# Side-chain changes in a nanobody designed against a MarR family regulator

The target is a DNA-binding transcriptional regulator of the MarR family from Microbacterium. The site addressed here consists mainly of two helical stretches, with an adjoining loop and nearby strand residues.

Target sequence: MPTTQSATLESSVCFALYSSLQTTLGLYRELLAPWGLTYQQLLVLAIVWERGEVAPGVLADELCLDPSSVSGLLGRMERAGLVRREHDAADRRAVRVTPTERSLDIRAELGHLERCVTDAMQITRADAETLVASLHSLRTTVRAYDARGATAEALASRPIPSAPDTTED

Starting nanobody (VHH) sequence: QVQLQESGGGLVQAGGSLRLSCAASGSISDFPTAGWYRQAPGKQREFVAISMRGGTLYAGSVKGRFTISRDNAKNTVYLQMNSLEPEDTAVYYCNVGGLLDGYWGQGTQVTVSA

The two are predicted to dock like this:
């Protein structure tokens, strides 16, 4: 039996993801405001600080962003003095993203972030681990789904204008 | 939970050397970064040196004089400081960390006299 509840959005997995993300981004916006950082910029820095250098394609994959979005993000970050884009001496087509001294100074000032976010979420370590595993599984299955193929199949079953009317076969 | 303790600080004359150690209470091999920061009285904490998976980076003011290293078997991070100058006087803090987390030591005082 279909639900007639007025709160269909609140029981939707997709809406729960959307609203939780928007609320969490609002928290990060407040916490990062003194440094003028966005959450995406913080994520890039976290990866770059961990690895010392990273290719833009790796950032695109890990942040779930298309290449043009990563290129724009990195350009803004380079102009802000947060990262450098350097060419490999052996292969000038290979670009590496590395941290700056300014970004490493900022890193020292962000030690409170994890605690503040953890306090705001009020979630146990065990519950956090379970949630992360579920979200990771969801990301993997959604990423593998052939949305273009499914859409093309759905459109092919509709009646075509100026042709004999055919019901969905 | 990892606790860090710095040691090896002290008073030294300009031109001298010190080696700082940062002993961890647990394994540091899983932490991708290890680094040193310093804070002089009345100043903000500033970056000195960091060891990352892809290499090391030094602040311009210490490059060529300081060397960071780590010994995962001993769970220890080191900072070799050579050719010390009075401007290097500060409390030195060790840091190890991951993606968005990190642990800090309580600091060790380094004083360089003219």
């Amino acid at each position: 039996m279909p639900t007639t509840q007025s709160a269909t959005l609140e029981s939707s997995v997709c809406f729960a993801l959307y609203s939780s993300l928007q609320t969490t981004l609002g928290l990060y916006r407040e916490l990062l405001a003194p440094w003028g950082l966005t959450y995406q910029q913080l994520l890039v820095l976290a990866i770059v600080w961990e690895r010392g250098e990273v290719a833009p394609g790796v950032l695109a994959d890990e942040l779930c962003l298309d290449p043009s979005s990563v290129s724009g993000l990195l350009g803004r970050m380079e102009r802000a003095g947060l990262v450098r884009r350097e060419h490999d001496a052996a292969d000038r087509r290979a670009v590496r993203v590395t941290p700056t001294e300014r970004s490493l100074d900022i890193r020292a000032e962000l030690g409170h972030l994890e605690r503040c976010v953890t306090d705001a979420m009020q979630i146990t370590r065990a519950d956090a681990e379970t949630l992360v595993a579920s979200l990771h599984s969801l990301r993997t299955t959604v990423r593998a789904y052939d949305a273009r193929g499914a859409t093309a199949e759905a459109l092919a079953s509709r009646p075509i204008p100026s042709a004999p009317d055919t019901t969905e076969d | 939970q990892v606790q860090l303790q710095e040691s090896g600080g002290g008073l030294v004359q300009a031109g001298g050397s010190l080696r700082l150690s940062c002993a961890a209470s647990g394994s540091i091999s899983d932490f991708p970064t290890a680094g040193w920061y310093r804070q002089a009285p009345g100043k903000q904490r500033e970056f000195v040196a960091i060891s990352m998976r892809g290499g090391t980076l030094y602040a311009g003011s210490v490059k060529g004089r300081f060397t960071i290293s780590r010994d995962n078997a001993k769970n220890t991070v080191y900072l070799q400081m050579n050719s010390l100058e009075p401007e290097d006087t500060a409390v030195y803090y060790c840091n190890v960390g991951g993606l968005l987390d990190g642990y800090w030591g309580q600091g060790t005082q380094v004083t360089v006299s003219a």

All structures and binding effects described here are computed predictions, not measurements. Residues are numbered sequentially along each chain, without an antibody numbering scheme. Each candidate is made from, and compared with, the current lead, which is initially the starting design.

## CDR2 and the base of CDR3

The predicted effect of changing binder Ala59 to Tyr is that binding gets much weaker. This CDR2 alanine only grazes target Glu101, and with tyrosine the complex cannot be modelled reliably. There may be too little room for an aromatic ring. Ala59 is kept.

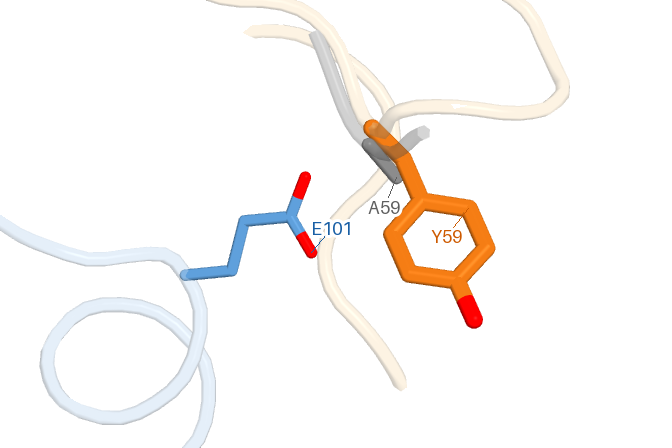
Binder Ala59 to Tyr, with the old side chain in gray, the new one in orange and target Glu101 in blue. In every panel, a dashed line is a polar contact in that particular model; the description keeps to bonds found in a majority of the models.

Changing binder Leu57 to Gln in CDR2 together with Asn95 to Asp in CDR3 is predicted to favor complex formation. Gln57 keeps the leucine's contact with target Leu104 and adds a hydrogen bond to the backbone of target Pro99. Asp95 turns a hydrogen bond with target Arg107 into a salt bridge. Either polar pairing could account for the gain, and both changes enter the current lead.

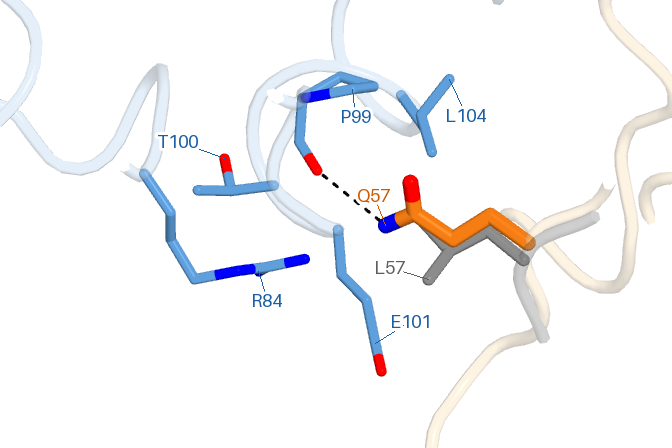
Binder Leu57 to Gln, with target Arg84, Pro99, Thr100, Glu101 and Leu104.

## CDR3 and neighboring CDR2 contacts

With Leu100 to Ser, the binder is predicted to hold the target far less tightly. In the current lead this CDR3 leucine rests against target Leu113, whereas the serine candidate has no dependable placement. A small polar side chain probably cannot replace that hydrophobic contact, and leucine stays.

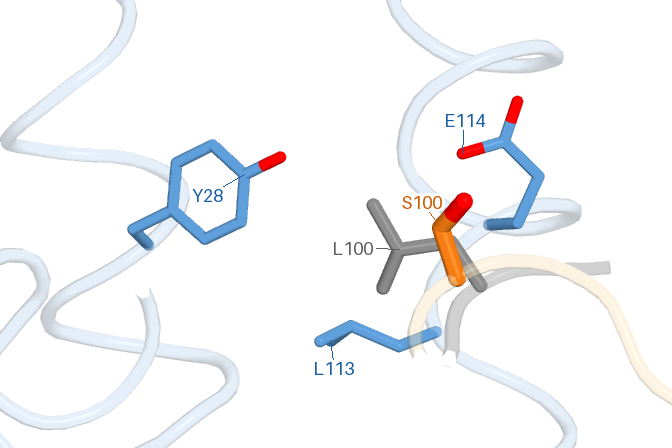
Binder Leu100 to Ser, overlaid on the earlier design's pose, with target Tyr28, Leu113 and Glu114.

In the candidate with binder Gly98 to Lys, the modelled association with the target is stronger than in the current lead. Glycine makes no lasting contact, and lysine only brushes target Glu50. Elsewhere, binder Leu99 gains packing and a backbone hydrogen bond with Glu50, and binder Tyr37 settles against target Leu104. The benefit may come from a shift in CDR3, helped by a positive charge near the glutamate. Lys98 is carried forward.

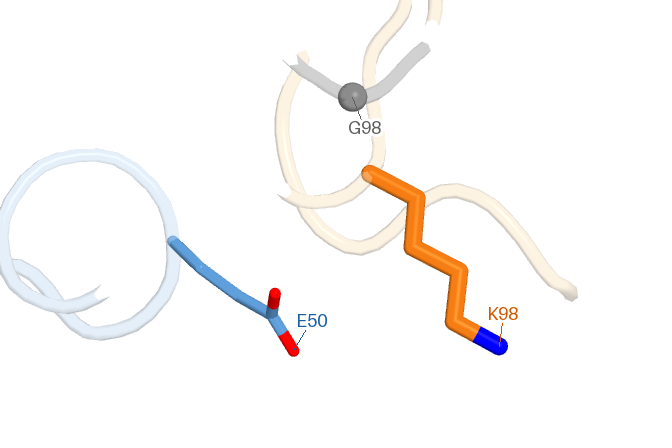
Binder Gly98 to Lys, with target Glu50.

The prediction for binder Gln57 to Tyr is a large setback. Tyrosine hydrogen-bonds to the target backbone at Gly52 instead of Pro99, and lies against target Gly52, Thr98 and Pro99. CDR3 also gains contacts, so broader contact is not enough. The glutamine's bond to Pro99 may matter more, and Gln57 remains.

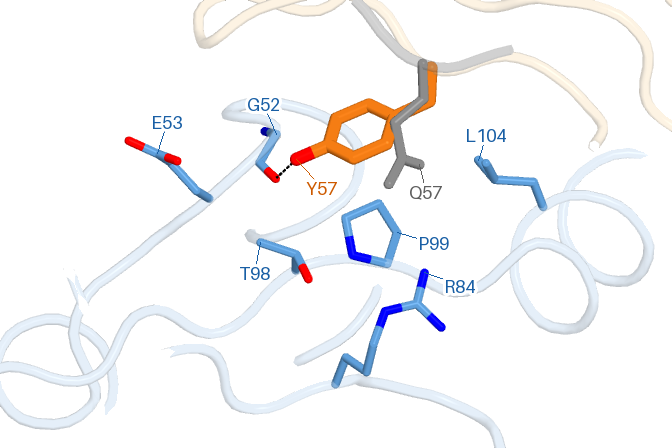
Binder Gln57 to Tyr, with target residues including Gly52, Thr98, Pro99 and Leu104.

Binder Ile50 to Leu, combined with Leu100 to Asp, amounts to a severe downgrade in predicted binding. In the current lead, Ile50 of CDR2 contacts target Leu104 and Arg107, while Leu100 contacts target Leu42 and Ala46. The candidate yields no trustworthy complex and is dropped. A carboxylate on a hydrophobic patch is a plausible cause, although the two changes are not separated.

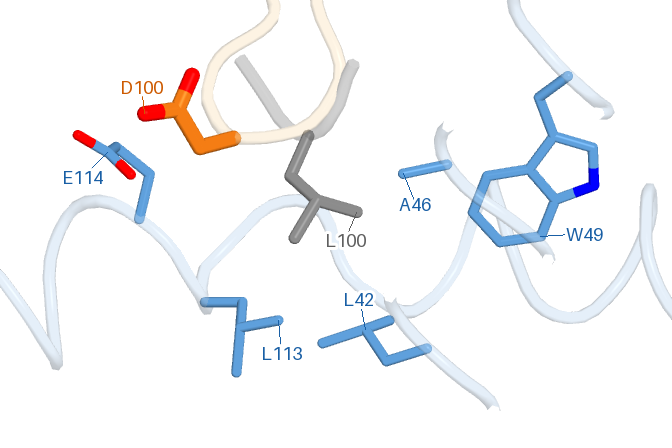
Binder Leu100 to Asp, overlaid on the earlier design's pose, with target Leu42, Ala46, Trp49, Leu113 and Glu114.

## Around target Glu50 and the adjoining loop

Changing binder Pro32 to Gly in CDR1 is expected to make binding much weaker. Proline sits against target Glu50, which glycine scarcely reaches. Binder Leu99 also loses its hold on Glu50, and binder Leu100 leaves target Ala46. The rigid proline, which is retained, may help organize the neighboring CDR3.

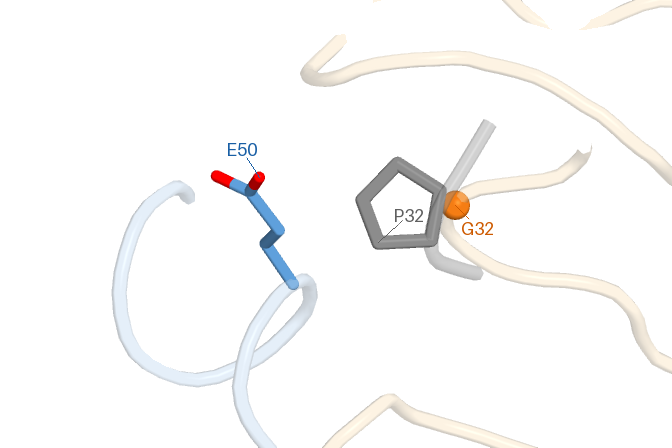
Binder Pro32 to Gly, with target Glu50.

Binder Gly54 to Glu, in CDR2, is expected to promote complex formation. The main-chain hydrogen bond with target Arg51 persists, and the new side chain lies along target Arg51 and Glu53. Added packing beside a positive residue apparently outweighs both the like charge of Glu53 and the loss of some framework packing. This candidate becomes the current lead.

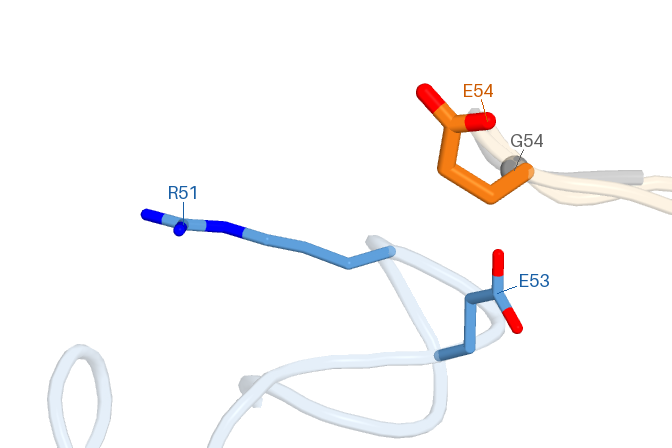
Binder Gly54 to Glu, with target Arg51 and Glu53.

With Pro32 to Thr and Leu100 to Phe, the binder appears in the model to bind less tightly. Thr32 replaces packing on target Glu50 with a hydrogen bond, and Phe100 adds target Leu113 to the leucine's contacts with Leu42, Ala46 and Trp49. However, binder Leu99 again lets go of Glu50, which may offset these additions. Neither change can be blamed alone, and neither is kept.

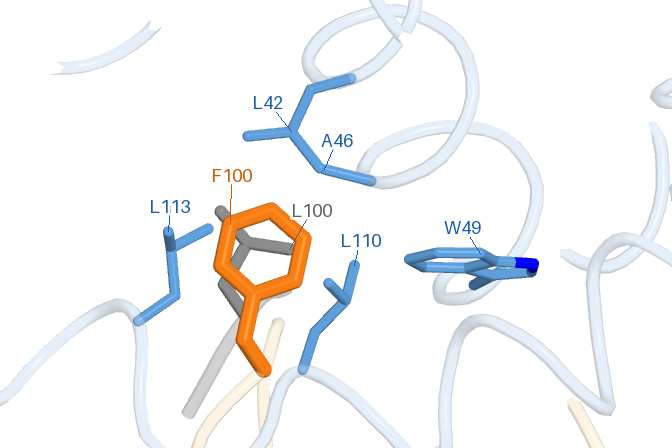
Binder Leu100 to Phe, with target Leu42, Ala46, Trp49, Leu110 and Leu113.

## Between target Trp49, Glu50 and Arg107

In the candidate with binder Thr33 to Leu and Asp95 to Asn, the computed association is weaker than in the current lead. In CDR1, Leu33 trades a hydrogen bond to the backbone of target Trp49 for packing against Trp49 and Glu50. Asn95 reduces the salt bridge with target Arg107 to a hydrogen bond, and binder Ile50 loses contact with that arginine. Either polar loss could be responsible, and both changes are discarded.

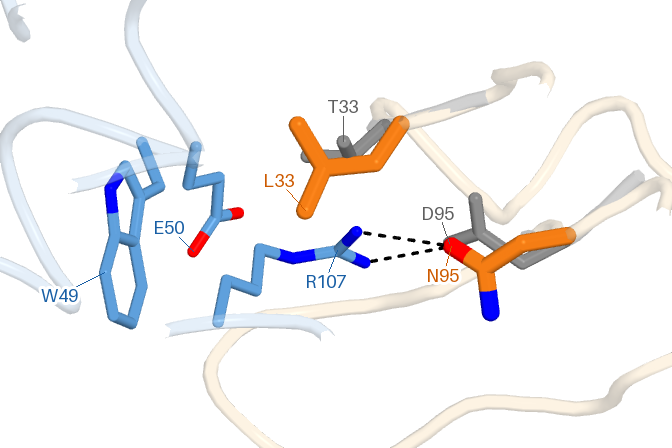
Binder Thr33 to Leu and Asp95 to Asn, with target Trp49, Glu50 and Arg107.

Reverting binder Lys98 to Gly is a predicted setback. The light contact with target Glu50 disappears, as do the packing and backbone hydrogen bond between binder Leu99 and Glu50. This mirrors the forward change and supports an indirect role for the lysine, which stays.

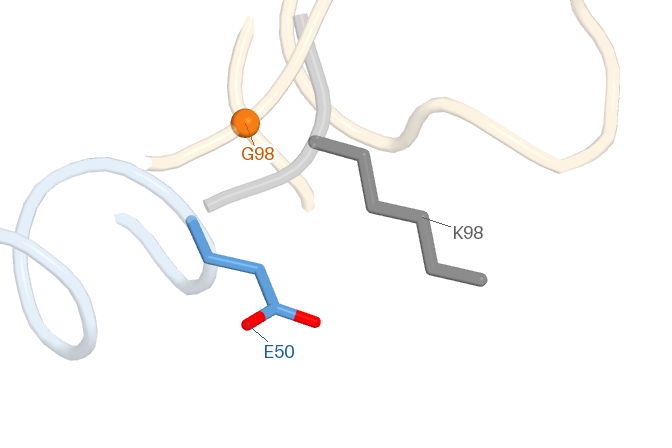
Binder Lys98 to Gly, with target Glu50.

Binder Gly97 to Lys can be regarded as a major downgrade to expected binding. This CDR3 glycine lies just within reach of target Arg107, and the lysine candidate finds no convincing orientation. Crowding and repulsion between positive charges are both possible causes. Glycine is retained.

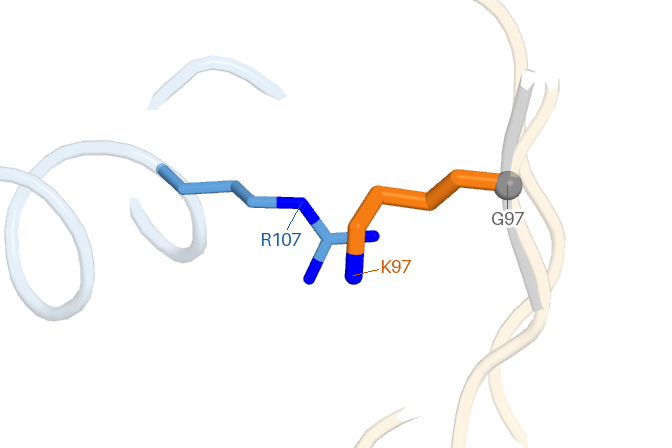
Binder Gly97 to Lys, overlaid on the earlier design's pose, with target Arg107.

Changing binder Ile50 to Val together with Gly97 to Ile is predicted to weaken binding. The shorter Val50 keeps target Leu104 but no longer reaches target Arg107, which Ile97 now contacts. The exchange may pack the arginine less well, or position 97 may tolerate side chains poorly. The current lead is unchanged.

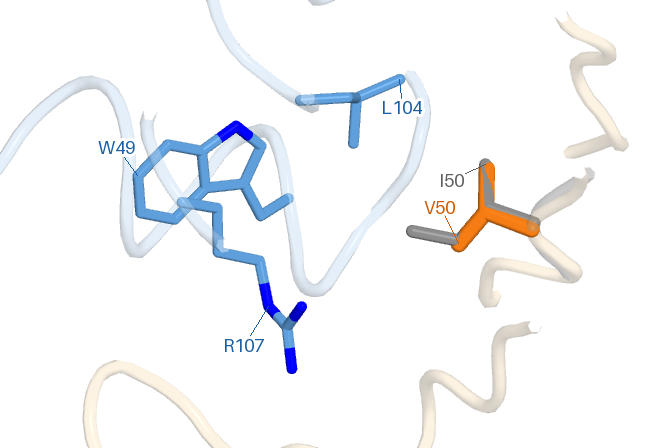
Binder Ile50 to Val, with target Trp49, Leu104 and Arg107.

Binder Met52 to Gly is computed to disfavor complex formation to a large degree. This CDR2 methionine covers target Trp49 and Gly52, whereas glycine makes only marginal contact with target Glu50 and the nanobody docks differently. The long nonpolar side chain probably helps set the orientation, and it is kept.

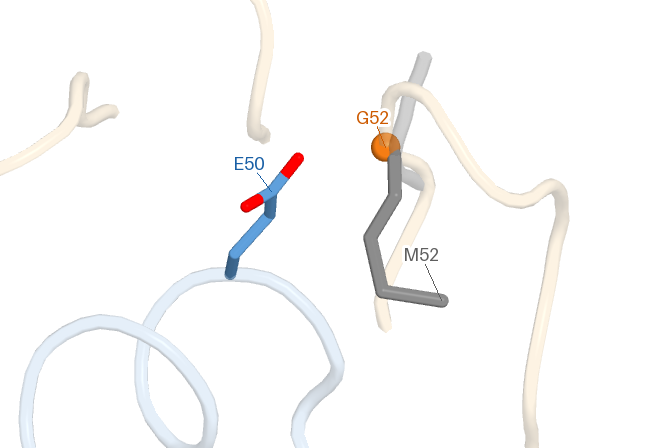
Binder Met52 to Gly, with the old binder overlaid on the new pose beside target Glu50.

With Pro32 to Tyr, the binder is predicted to bind far less tightly. Tyrosine still rests on target Glu50, but binder Leu99 loses its backbone hydrogen bond to that residue, and binder Arg53 approaches the like charge of target Arg51. New packing elsewhere does not seem to compensate, and proline remains.

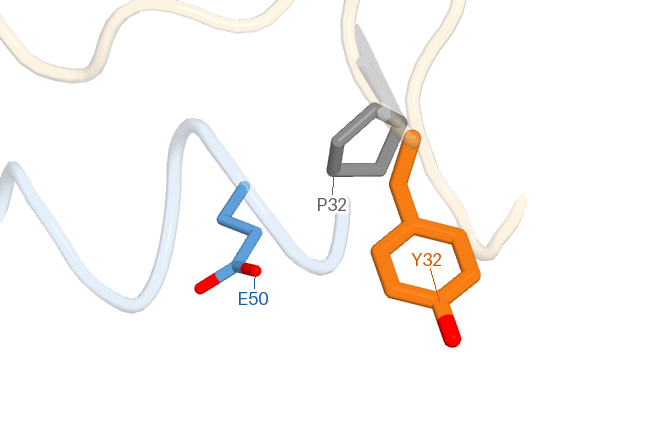
Binder Pro32 to Tyr, with target Glu50.

In the candidate with binder Lys98 to Asn, modelled binding is much weaker than in the current lead. The shorter, neutral asparagine gives up the light contact with target Glu50. Binder Leu99 loses Glu50 while gaining target Trp49, and binder Leu100 loses target Ala46. As with glycine, this suggests that the length or charge of lysine positions the loop. The change is not adopted.

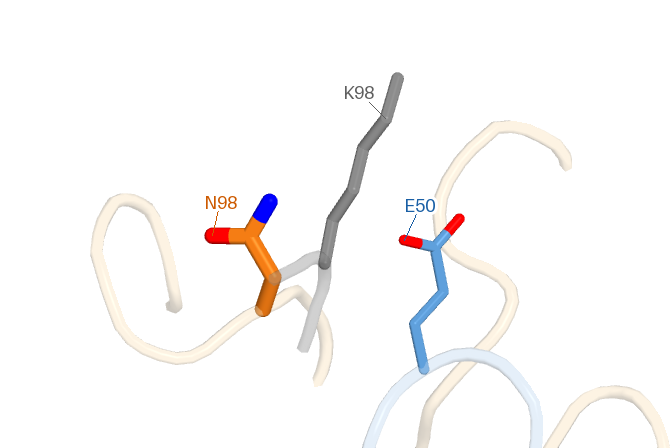
Binder Lys98 to Asn, with target Glu50.

## The whole interface

The best design carries Gly54 to Glu, Leu57 to Gln, Asn95 to Asp and Gly98 to Lys. It is predicted to bind far better than the starting nanobody, and its interface is modelled with confidence.

Final sequence: QVQLQESGGGLVQAGGSLRLSCAASGSISDFPTAGWYRQAPGKQREFVAISMREGTQYAGSVKGRFTISRDNAKNTVYLQMNSLEPEDTAVYYCDVGKLLDGYWGQGTQVTVSA

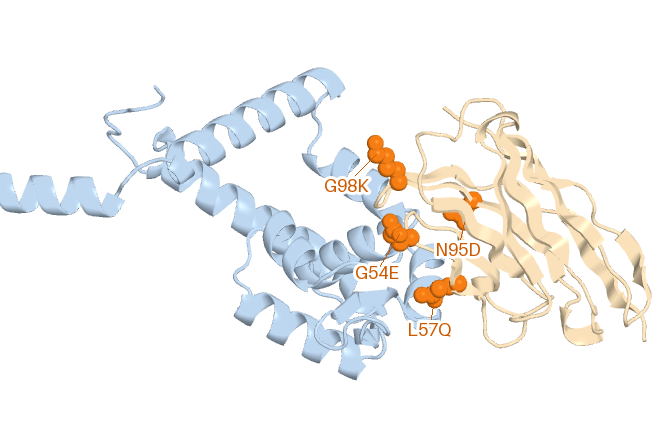
The final complex, with the target in pale blue, the binder in pale orange and the side chains that differ from the start as orange spheres.

The predictions favor a binder that engages target Glu50 and Arg107 with well-placed polar groups. Glu50 receives a salt bridge from binder Arg53 and a backbone hydrogen bond from binder Leu99, the latter lost in every candidate that replaces binder Pro32 or Lys98. Arg107 pairs with an acidic side chain at binder position 95 and is flanked by binder Tyr37 and Ile50. Glutamate is preferred to glycine at binder position 54, while binder Thr33 and Gln57 supply hydrogen bonds to the target backbone.

Nonpolar side chains are favored around these contacts: binder Leu100 on target Leu42, Ala46 and Trp49, binder Met52 on target Trp49, and binder Phe47 and Ile50 on target Leu104. On the binder, the predictions argue against polar residues at position 100, removal of the side chain at 52, tyrosine at 32, 57 or 59, and lysine, or possibly any bulky residue, at 97.